Target, an NFACT RNA-binding domain-containing protein from a viral metagenome: MKTLYIDNYTYRIGANAKENDQLIESSDKLDTWFHLDDLPSCHGIINCPIDKLSKQIIYLCAINIKKNSKFKKICNVKVVYTQIENIKKTDKLGEVQLLKKCKTILV

Starting nanobody, numbered sequentially along its chain: QVQLVESGGGLVQPRGSLRLSCAASGFTITDVVISWYRQAPGKEREMVSTISIKKDIINYSDSVKGRFTISRDNAKNTVYLHMNSLKPEDTAVYYCNAYDESRDPWGQGTQVTVSS

This is the structural model for those sequences.
């Protein structure tokens, strides 16, 4: 489990499928979740509602997911982000289903 | 057993074009991320292009963007790298990789040489 302190918020990144599930389970419904779009990645969760995040904080959260992936040196990787209330865990460890269309950022 | 076989490498003149193929056996290419890497002499292996699992989201490195195109033929279980406007700095062994967090097979590579 990796922890970053960004502004007044705590950003946590799971290191494996088990940690990703535990992180989602322990997070608030309004916390913001980050993941690579359609690519394997760790899950990042910042304890801040999405509408209170600045563009700069969103970028930092997204780039740290890319940096912890096999795709860290590829340009313009799409990162999806949404509040925890908009994701649902599947039967597969560390996998989630998006309940609605989510915001994206290129990093 | 899972296997990736690259082909289509060779000697080409600057500004020329070349198509690499990565044929997969033992698994379906739509179940994994497929990436092209290259390694020039004395350099670390670098990812140059990738295609995602289900949405076919395509990414390139800055060094090849606009010149290389990755594509997938699901019926042939094969991924291609179309290389255009080739430069001497594109000279490398090109590798195909498949990745789904539990599997990480590599091909043996195919040599691309761009001579001046």
């Amino acid at each position: 489990m990796k922890t970053l302190y960004i502004d007044n918020y705590t950003y946590r990144i799971g290191a494996n499928a088990k940690e990703n599930d535990q992180l989602i389970e322990s997070s608030d419904k309004l916390d913001t979740w980050f993941h690579l779009d359609d690519l394997p990645s760790c899950h990042g969760i910042i304890n801040c509602p999405i509408d209170k995040l600045s563009k700069q904080i969103i970028y930092l959260c997204a780039i740290n997911i890319k940096k912890n992936s096999k795709f860290k040196k590829i340009c313009n990787v799409k990162v999806v982000y949404t509040q925890i209330e908009n994701i649902k865990k599947t039967d597969k460890l560390g996998e989630v289903q998006l309940l609605k269309k989510c915001k994206t950022i290129l990093v | 057993q899972v296997q990736l076989v690259e082909s289509g490498g060779g000697l080409v003149q600057p500004r020329g074009s070349l198509r690499l193929s990565c044929a997969a056996s033992g698994f379906t290419i739509t179940d994994v991320v497929i990436s092209w890497y290259r390694q020039a002499p004395g350099k670390e292996r670098e990812m140059v292009s990738t295609i995602s699992i289900k949405k076919d989201i395509i990414n390139y490195s800055d060094s090849v963007k606009g010149r290389f195109t990755i594509s997938r033929d699901n019926a042939k279980n094969t991924v291609y790298l179309h290389m255009n406007s080739l430069k001497p700095e594109d000279t490398a062994v090109y590798y195909c990789n498949a990745y789904d967090e539990s599997r990480d097979p590599w091909g043996q590579g195919t040599q691309v040489t761009v001579s001046s």

The site lies mainly on two stretches of target loop. One runs from the acidic Asp37 and Asp38 to the nonpolar Leu39 and Pro40, and the other includes Lys70, Phe71, Ile74, Cys75 and Asn76. All structures and effects described here come from computed predictions of the complex, not from measurements. Each design makes replacements in the incumbent, the best nanobody so far, and is compared with it.

What happens when Lys54→Gly and Lys55→Arg are made together in CDR2? Both lysines hydrogen-bond through their backbones to target Asp38, and Lys55 also packs against it and forms a salt bridge with target Asp37. The pair is predicted to weaken binding, and the nanobody has no reliable placement. Glycine may make the loop too flexible, though the two effects cannot be separated.

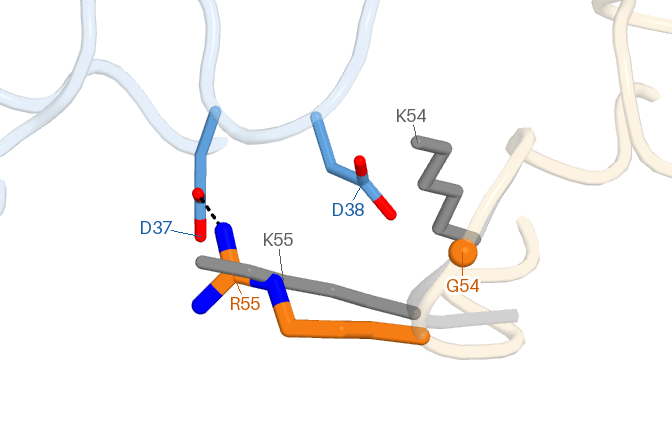
Lys54→Gly and Lys55→Arg near target Asp37 and Asp38, with old side chains gray, new ones orange and target residues blue. Throughout, dashed lines are the polar contacts of just the one model drawn; the discussion ignores those that don't recur across predictions.

How does the starting design respond to Ser52→Val with Glu101→Asp? Ser52 in CDR2 hydrogen-bonds to target Asp38 and rests against it and Leu39, while Glu101 in CDR3 touches target Pro40. Binding is predicted to weaken, and the binding mode becomes uncertain. Valine lacks serine's hydroxyl and aspartate has a shorter reach than glutamate, so either could contribute.

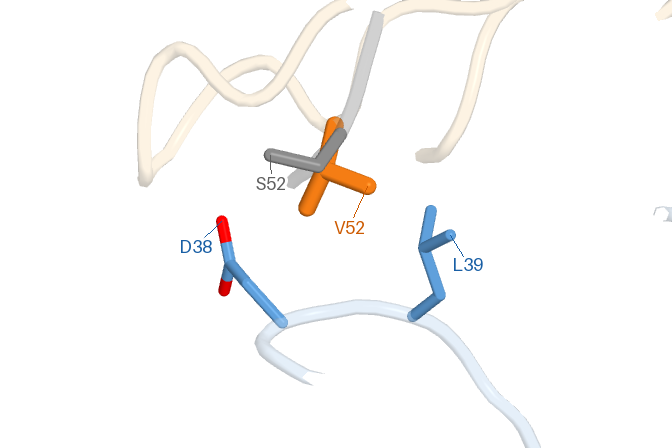
Ser52→Val near target Asp38 and Leu39, overlaid on the earlier pose.

What do Val33→Ile and Ser35→Gln do in CDR1? Val33 sits against target Leu39, Pro40 and Phe71, and Ser35 only grazes Phe71. Together they are predicted to weaken binding, leaving no dependable model of the complex. Enlarging two neighboring side chains may crowd this patch.

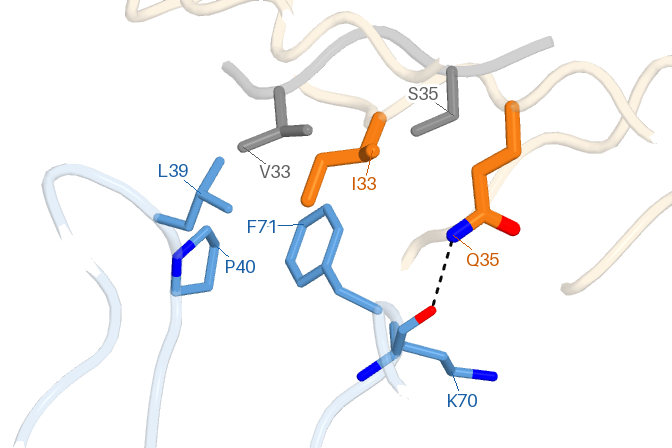
Val33→Ile and Ser35→Gln near target Leu39, Pro40, Lys70 and Phe71.

What is the effect of Ile53→Leu? This CDR2 isoleucine makes a backbone-to-backbone hydrogen bond with target Asp38 and packs against Pro40. The replacement is predicted to weaken binding, and the nanobody's position is left unresolved. The two residues are equal in size, so isoleucine's branch close to the backbone may matter for loop shape or fit.

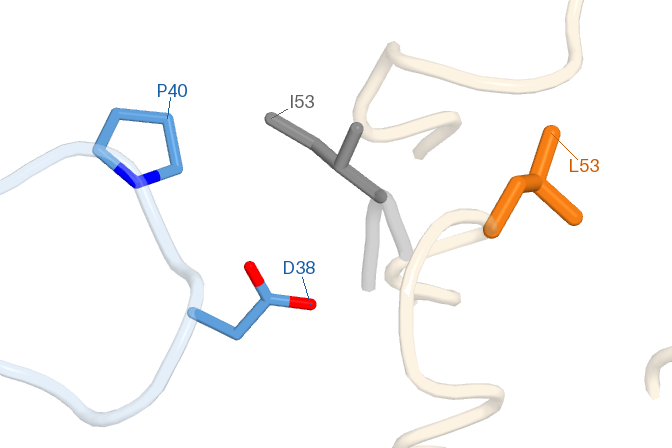
Ile53→Leu near target Asp38 and Pro40.

How does a design with Lys55→Glu and Glu101→Tyr fare? Lys55 pairs with target Asp37 and contacts Asp38, and Glu101 leans on target Pro40. The prediction is weaker binding, with no trustworthy arrangement of the chains. A negative charge beside two aspartates is a plausible cause, although the bulky tyrosine may share responsibility.

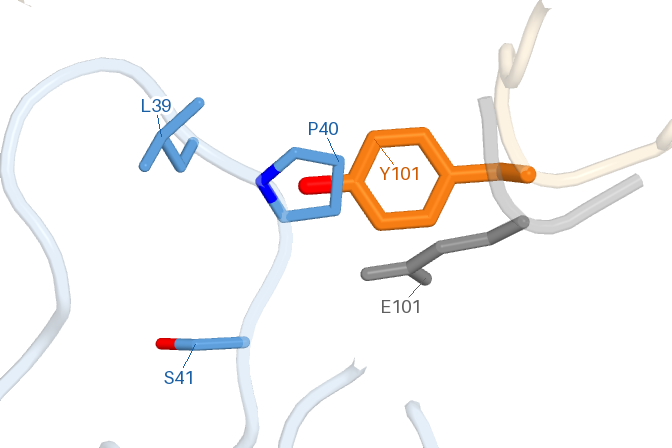
Glu101→Tyr near target Leu39, Pro40 and Ser41, overlaid on the earlier pose.

What does Ser35→Asp do by itself? The serine makes only marginal contact with target Phe71. This change is predicted to weaken binding, and the model cannot settle on a pose. A charge next to an aromatic ring may be costly to shield from water, even with target Lys70 nearby.

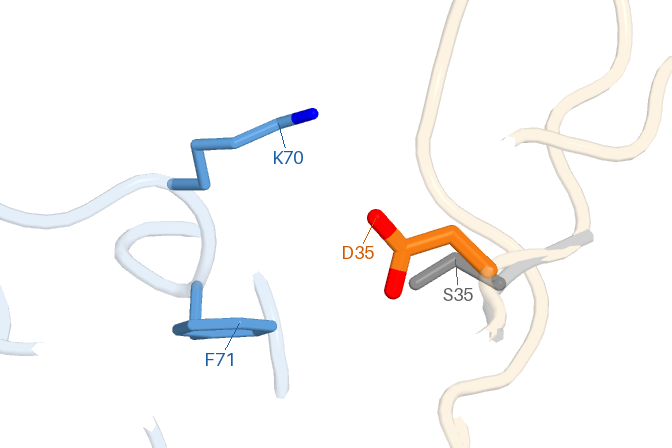
Ser35→Asp near target Lys70 and Phe71, overlaid on the earlier pose.

What follows from Tyr99→Gln in CDR3? The tyrosine lies against target Pro40 and Lys70. Glutamine is predicted to weaken binding and yields no convincing complex. A flat ring probably covers proline and the carbon chain of lysine better than a flexible amide can.

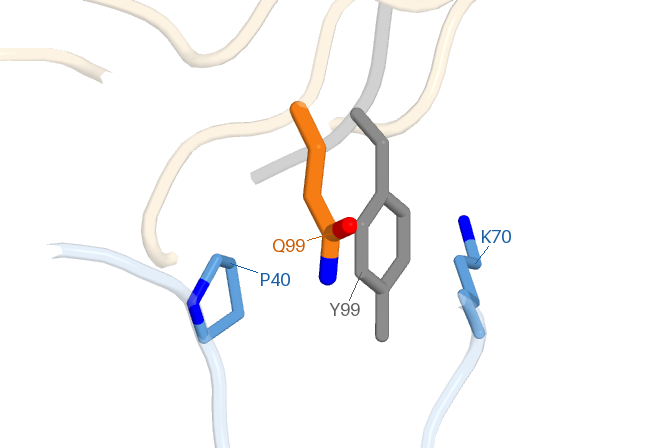
Tyr99→Gln near target Pro40 and Lys70.

How does Asn59→Tyr in CDR2 compare? The asparagine touches target Ile74 and hydrogen-bonds to the backbone of Cys75 and Asn76. The replacement is predicted to strengthen binding greatly, and this design becomes the incumbent. Tyr59 packs against target Leu39, Ile74 and Val77 and hydrogen-bonds to the backbone of Lys78. Its ring bridges nonpolar residues from both target loops, which likely outweighs the two bonds given up.

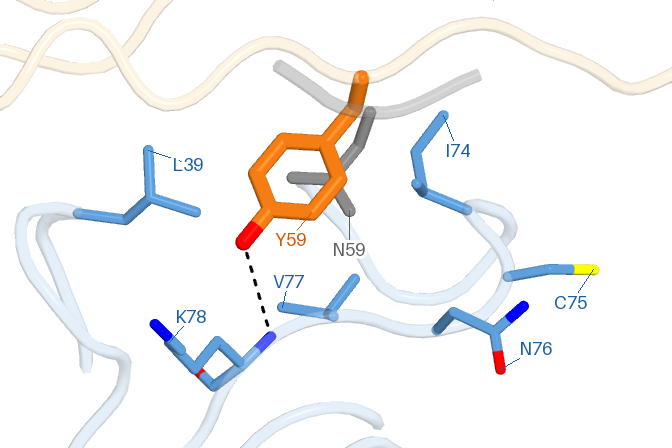
Asn59→Tyr among target Leu39, Ile74, Cys75, Asn76, Val77 and Lys78.

With Tyr59 in place, what comes of Val33→Leu and Tyr99→Phe? Val33 contacts target Leu39, Pro40 and Phe71, and Tyr99 contacts target Pro40 and Lys70. The pair is predicted to strengthen binding by a wide margin, so both are carried forward.

Leu33 touches target Pro40 and Phe71, and Phe99 keeps the tyrosine's partners. Elsewhere, the nanobody's Ile53 gains packing with target Leu39, its Lys55 with target Asp37, and its Tyr60 forms a backbone bond with target Cys75. Its Asn97 and Asp104 lose their polar links to target Lys70. The nanobody may be seating better around a more nonpolar center, but this design cannot apportion the credit.

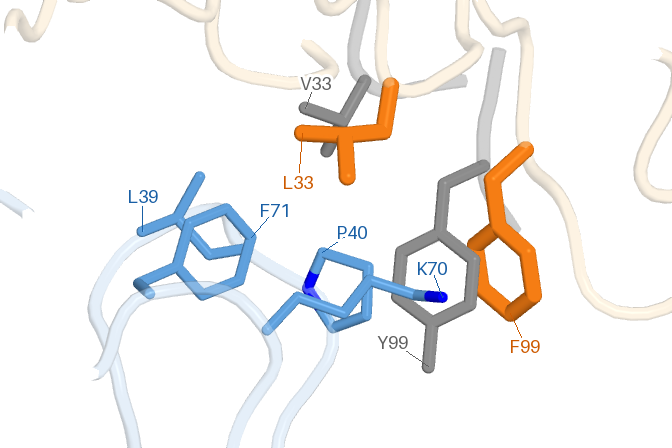
Val33→Leu and Tyr99→Phe near target Leu39, Pro40, Lys70 and Phe71.

What does Ile53→Arg do to this incumbent? Ile53 now packs against target Asp38, Leu39 and Pro40, with two backbone hydrogen bonds to Asp38. Arginine is predicted to weaken binding. It hardly reaches Asp38, and the nanobody's Tyr60 and Lys65 lose hold of target Cys75. Despite the acids nearby, the position seems to need nonpolar shape more than positive charge.

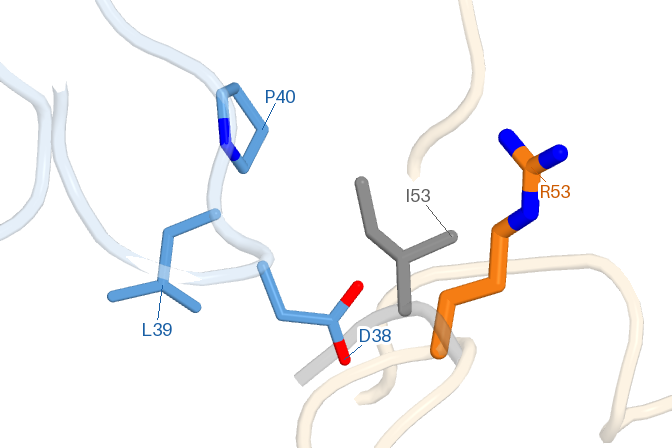
Ile53→Arg near target Asp38, Leu39 and Pro40.

What results from Ser52→His? The serine hydrogen-bonds to target Asp38 and nestles against it and Leu39. Here the model predicts weaker binding. His52 makes no lasting target contact, and the neighboring Ile53 loses its bonds to Asp38 and its packing on Leu39, although the nanobody's Ile57 picks up contact with both. The ring probably pushes the loop out of alignment.

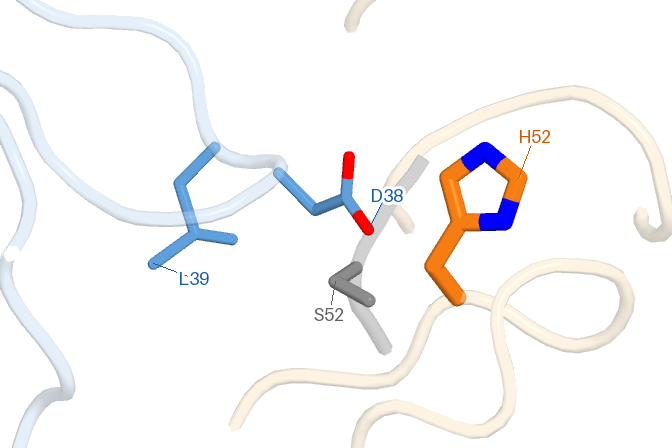
Ser52→His near target Asp38 and Leu39.

What does Lys55→Arg do alone? The lysine packs against target Asp37 and Asp38, with a salt bridge to the first and a backbone bond to the second. Predicted binding is essentially unchanged, and the incumbent keeps lysine. Arg55 preserves both polar links and the packing on Asp38, so either positive residue seems to serve. This points to Gly54 as the likelier problem in the earlier pair, though the background differs.

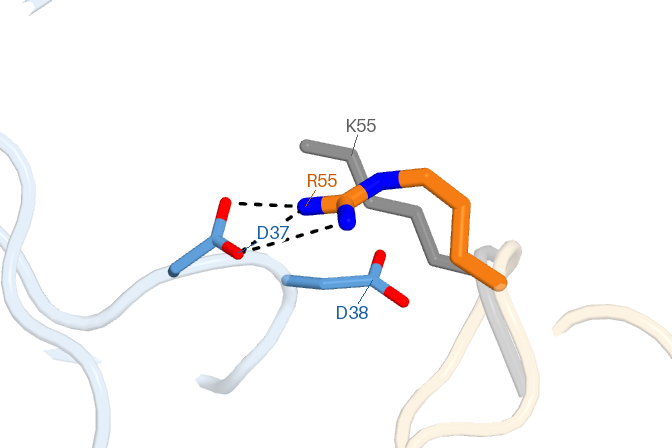
Lys55→Arg near target Asp37 and Asp38.

How does Ile53→Ser turn out? The isoleucine covers target Asp38, Leu39 and Pro40 while its backbone bonds to Asp38. Binding is predicted to weaken sharply. Ser53 hydrogen-bonds to Asp38 through both backbone and side chain, but the packing disappears, as does that of the nanobody's Phe99 on target Lys70. A new hydrogen bond apparently cannot make up for the missing nonpolar surface.

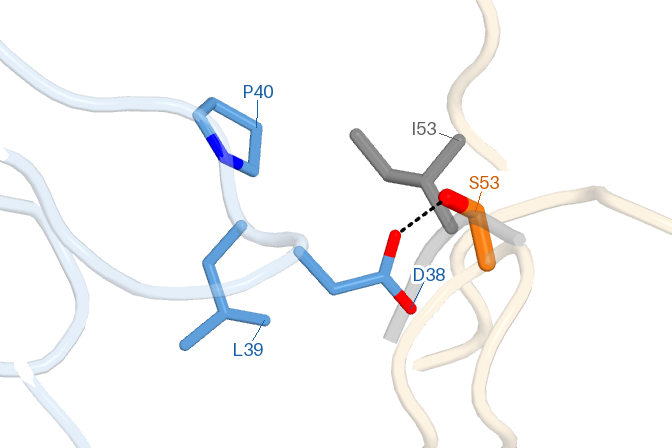
Ile53→Ser near target Asp38, Leu39 and Pro40.

What is the result of Ile57→Thr in CDR2? In the incumbent, this isoleucine only brushes target Asp37. Threonine is predicted to strengthen binding, and it is carried forward. Thr57 has no persistent target contact, so the contacts do not explain the gain. A smaller, polar residue may simply suit this spot beside an acidic loop.

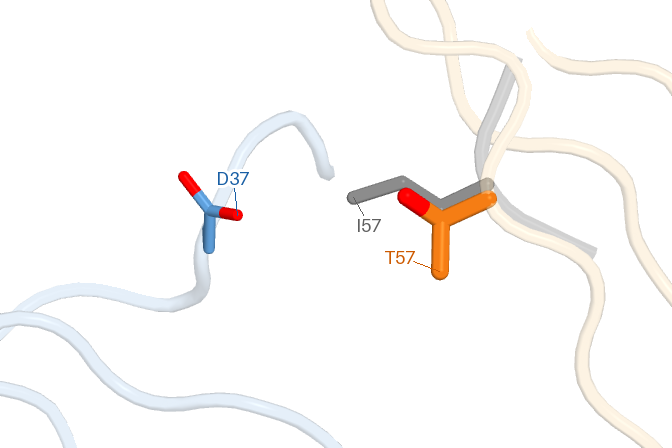
Ile57→Thr near target Asp37.

What does Ser52→His do now that Thr57 is present? Ser52 still bonds to target Asp38 and packs against it and Leu39. The replacement is predicted to weaken binding severely. His52 again finds no stable partner, and the adjacent Ile53 loses both its bonds and its packing with Asp38. The larger drop might reflect the absence of Ile57, which supplied substitute contacts before.

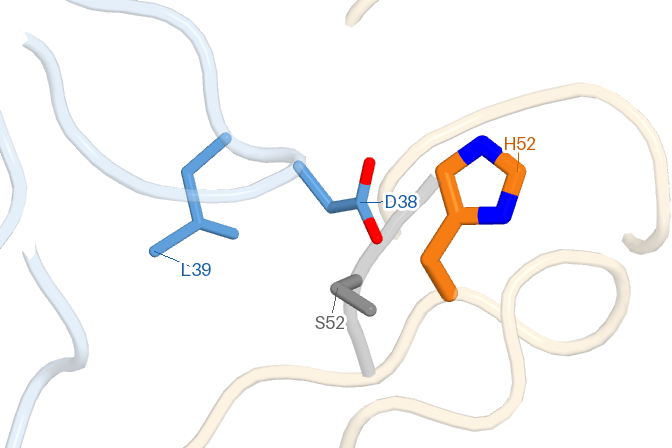
Ser52→His near target Asp38 and Leu39.

How does the incumbent respond to Leu33→Val? The leucine rests on target Pro40 and Phe71. Restoring valine is predicted to weaken binding greatly. Val33 touches both residues and target Leu39 too, and the nanobody's Asp104 regains its salt bridge with target Lys70, while its Lys65 leaves target Cys75. This isolates leucine as important, though the contacts alone do not show why. Its longer reach may set a better angle between the proteins.

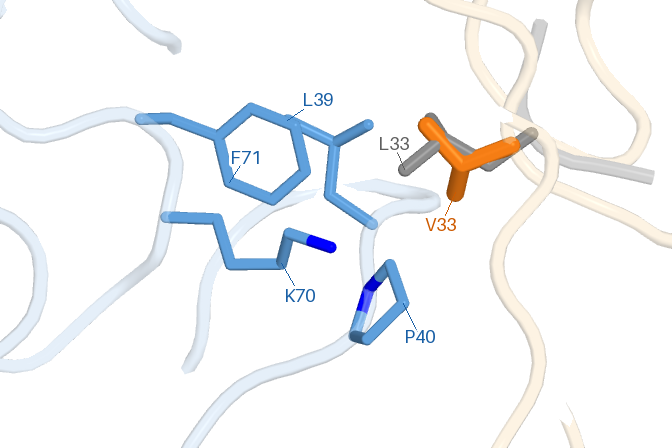
Leu33→Val near target Leu39, Pro40, Lys70 and Phe71.

What happens with Ser52→Glu? The serine's hydrogen-bond partner is target Asp38, and it also touches Leu39. Much weaker binding is predicted, and no credible pose emerges. Glutamate probably both crowds the space and repels the aspartate.

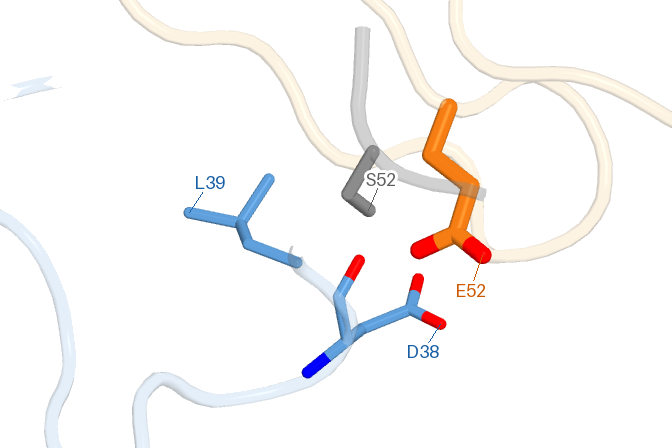
Ser52→Glu near target Asp38 and Leu39, overlaid on the earlier pose.

What do Leu33→Met and Lys54→Arg do together? Leu33 packs against target Pro40 and Phe71, and the backbone of Lys54 bonds to target Asp38. The combination is predicted to weaken binding substantially, leaving the nanobody's orientation in doubt. Flexible methionine may fit less well than leucine, but a cost from arginine cannot be excluded.

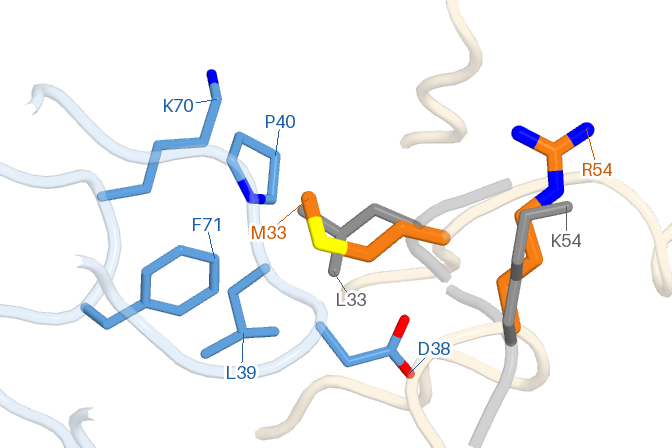
Leu33→Met and Lys54→Arg near target Asp38, Leu39, Pro40, Lys70 and Phe71, overlaid on the earlier pose.

How does Ser52→Asp compare? Serine lies against target Asp38 and Leu39, hydrogen-bonded to the former. Aspartate is predicted to weaken binding by a large amount, with no reliable complex. It is shorter than glutamate but still sets one acid against another. Taken with the histidine results, this suggests a need for a small, neutral hydrogen-bond donor.

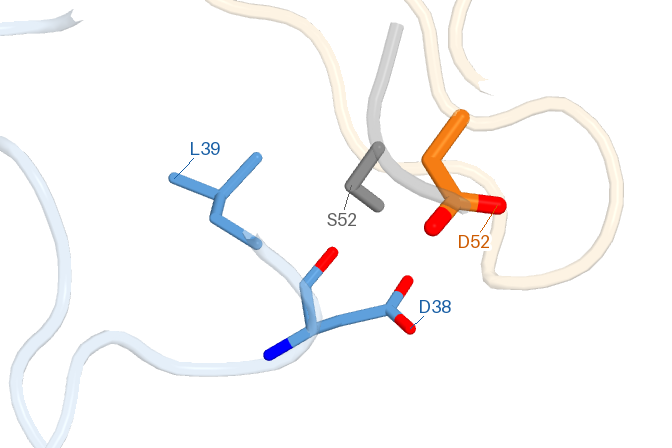
Ser52→Asp near target Asp38 and Leu39, overlaid on the earlier pose.

The best design overall carries Val33→Leu, Ile57→Thr, Asn59→Tyr and Tyr99→Phe. Its interface is modelled with confidence, and it is predicted to bind far more strongly than the start.

Its sequence is: QVQLVESGGGLVQPRGSLRLSCAASGFTITDVLISWYRQAPGKEREMVSTISIKKDTIYYSDSVKGRFTISRDNAKNTVYLHMNSLKPEDTAVYYCNAFDESRDPWGQGTQVTVSS

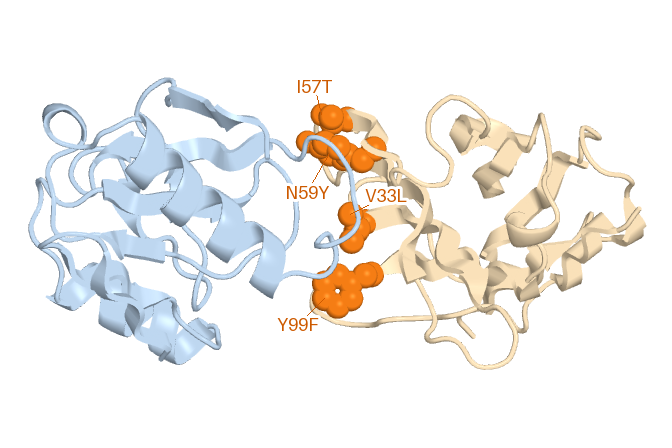
The final complex, with the target pale blue, the nanobody pale orange and the side chains that differ from the start as orange spheres.

For this target, the predictions favor a precisely fitted CDR2 on the acidic loop. That means a small serine at nanobody position 52, isoleucine at 53, and backbone bonds from positions 53 to 55 to target Asp38. Lysine or arginine at 55 meets target Asp37, and threonine is preferred to isoleucine at 57.

They also favor well-shaped nonpolar cover for the rest of the site. Tyrosine at nanobody position 59 spans target Leu39, Ile74 and Val77, leucine at 33 rests on target Pro40 and Phe71, and an aromatic ring at 99 covers target Pro40 and Lys70. The predictions argue against bulk or negative charge at 52, aspartate at 35, a return to valine at 33, glutamine at 99, and leucine, arginine or serine at 53. Glycine at 54 and glutamate at 55 are suspect but appear only in pairs. Throughout, fit seems a better guide than the number of polar contacts.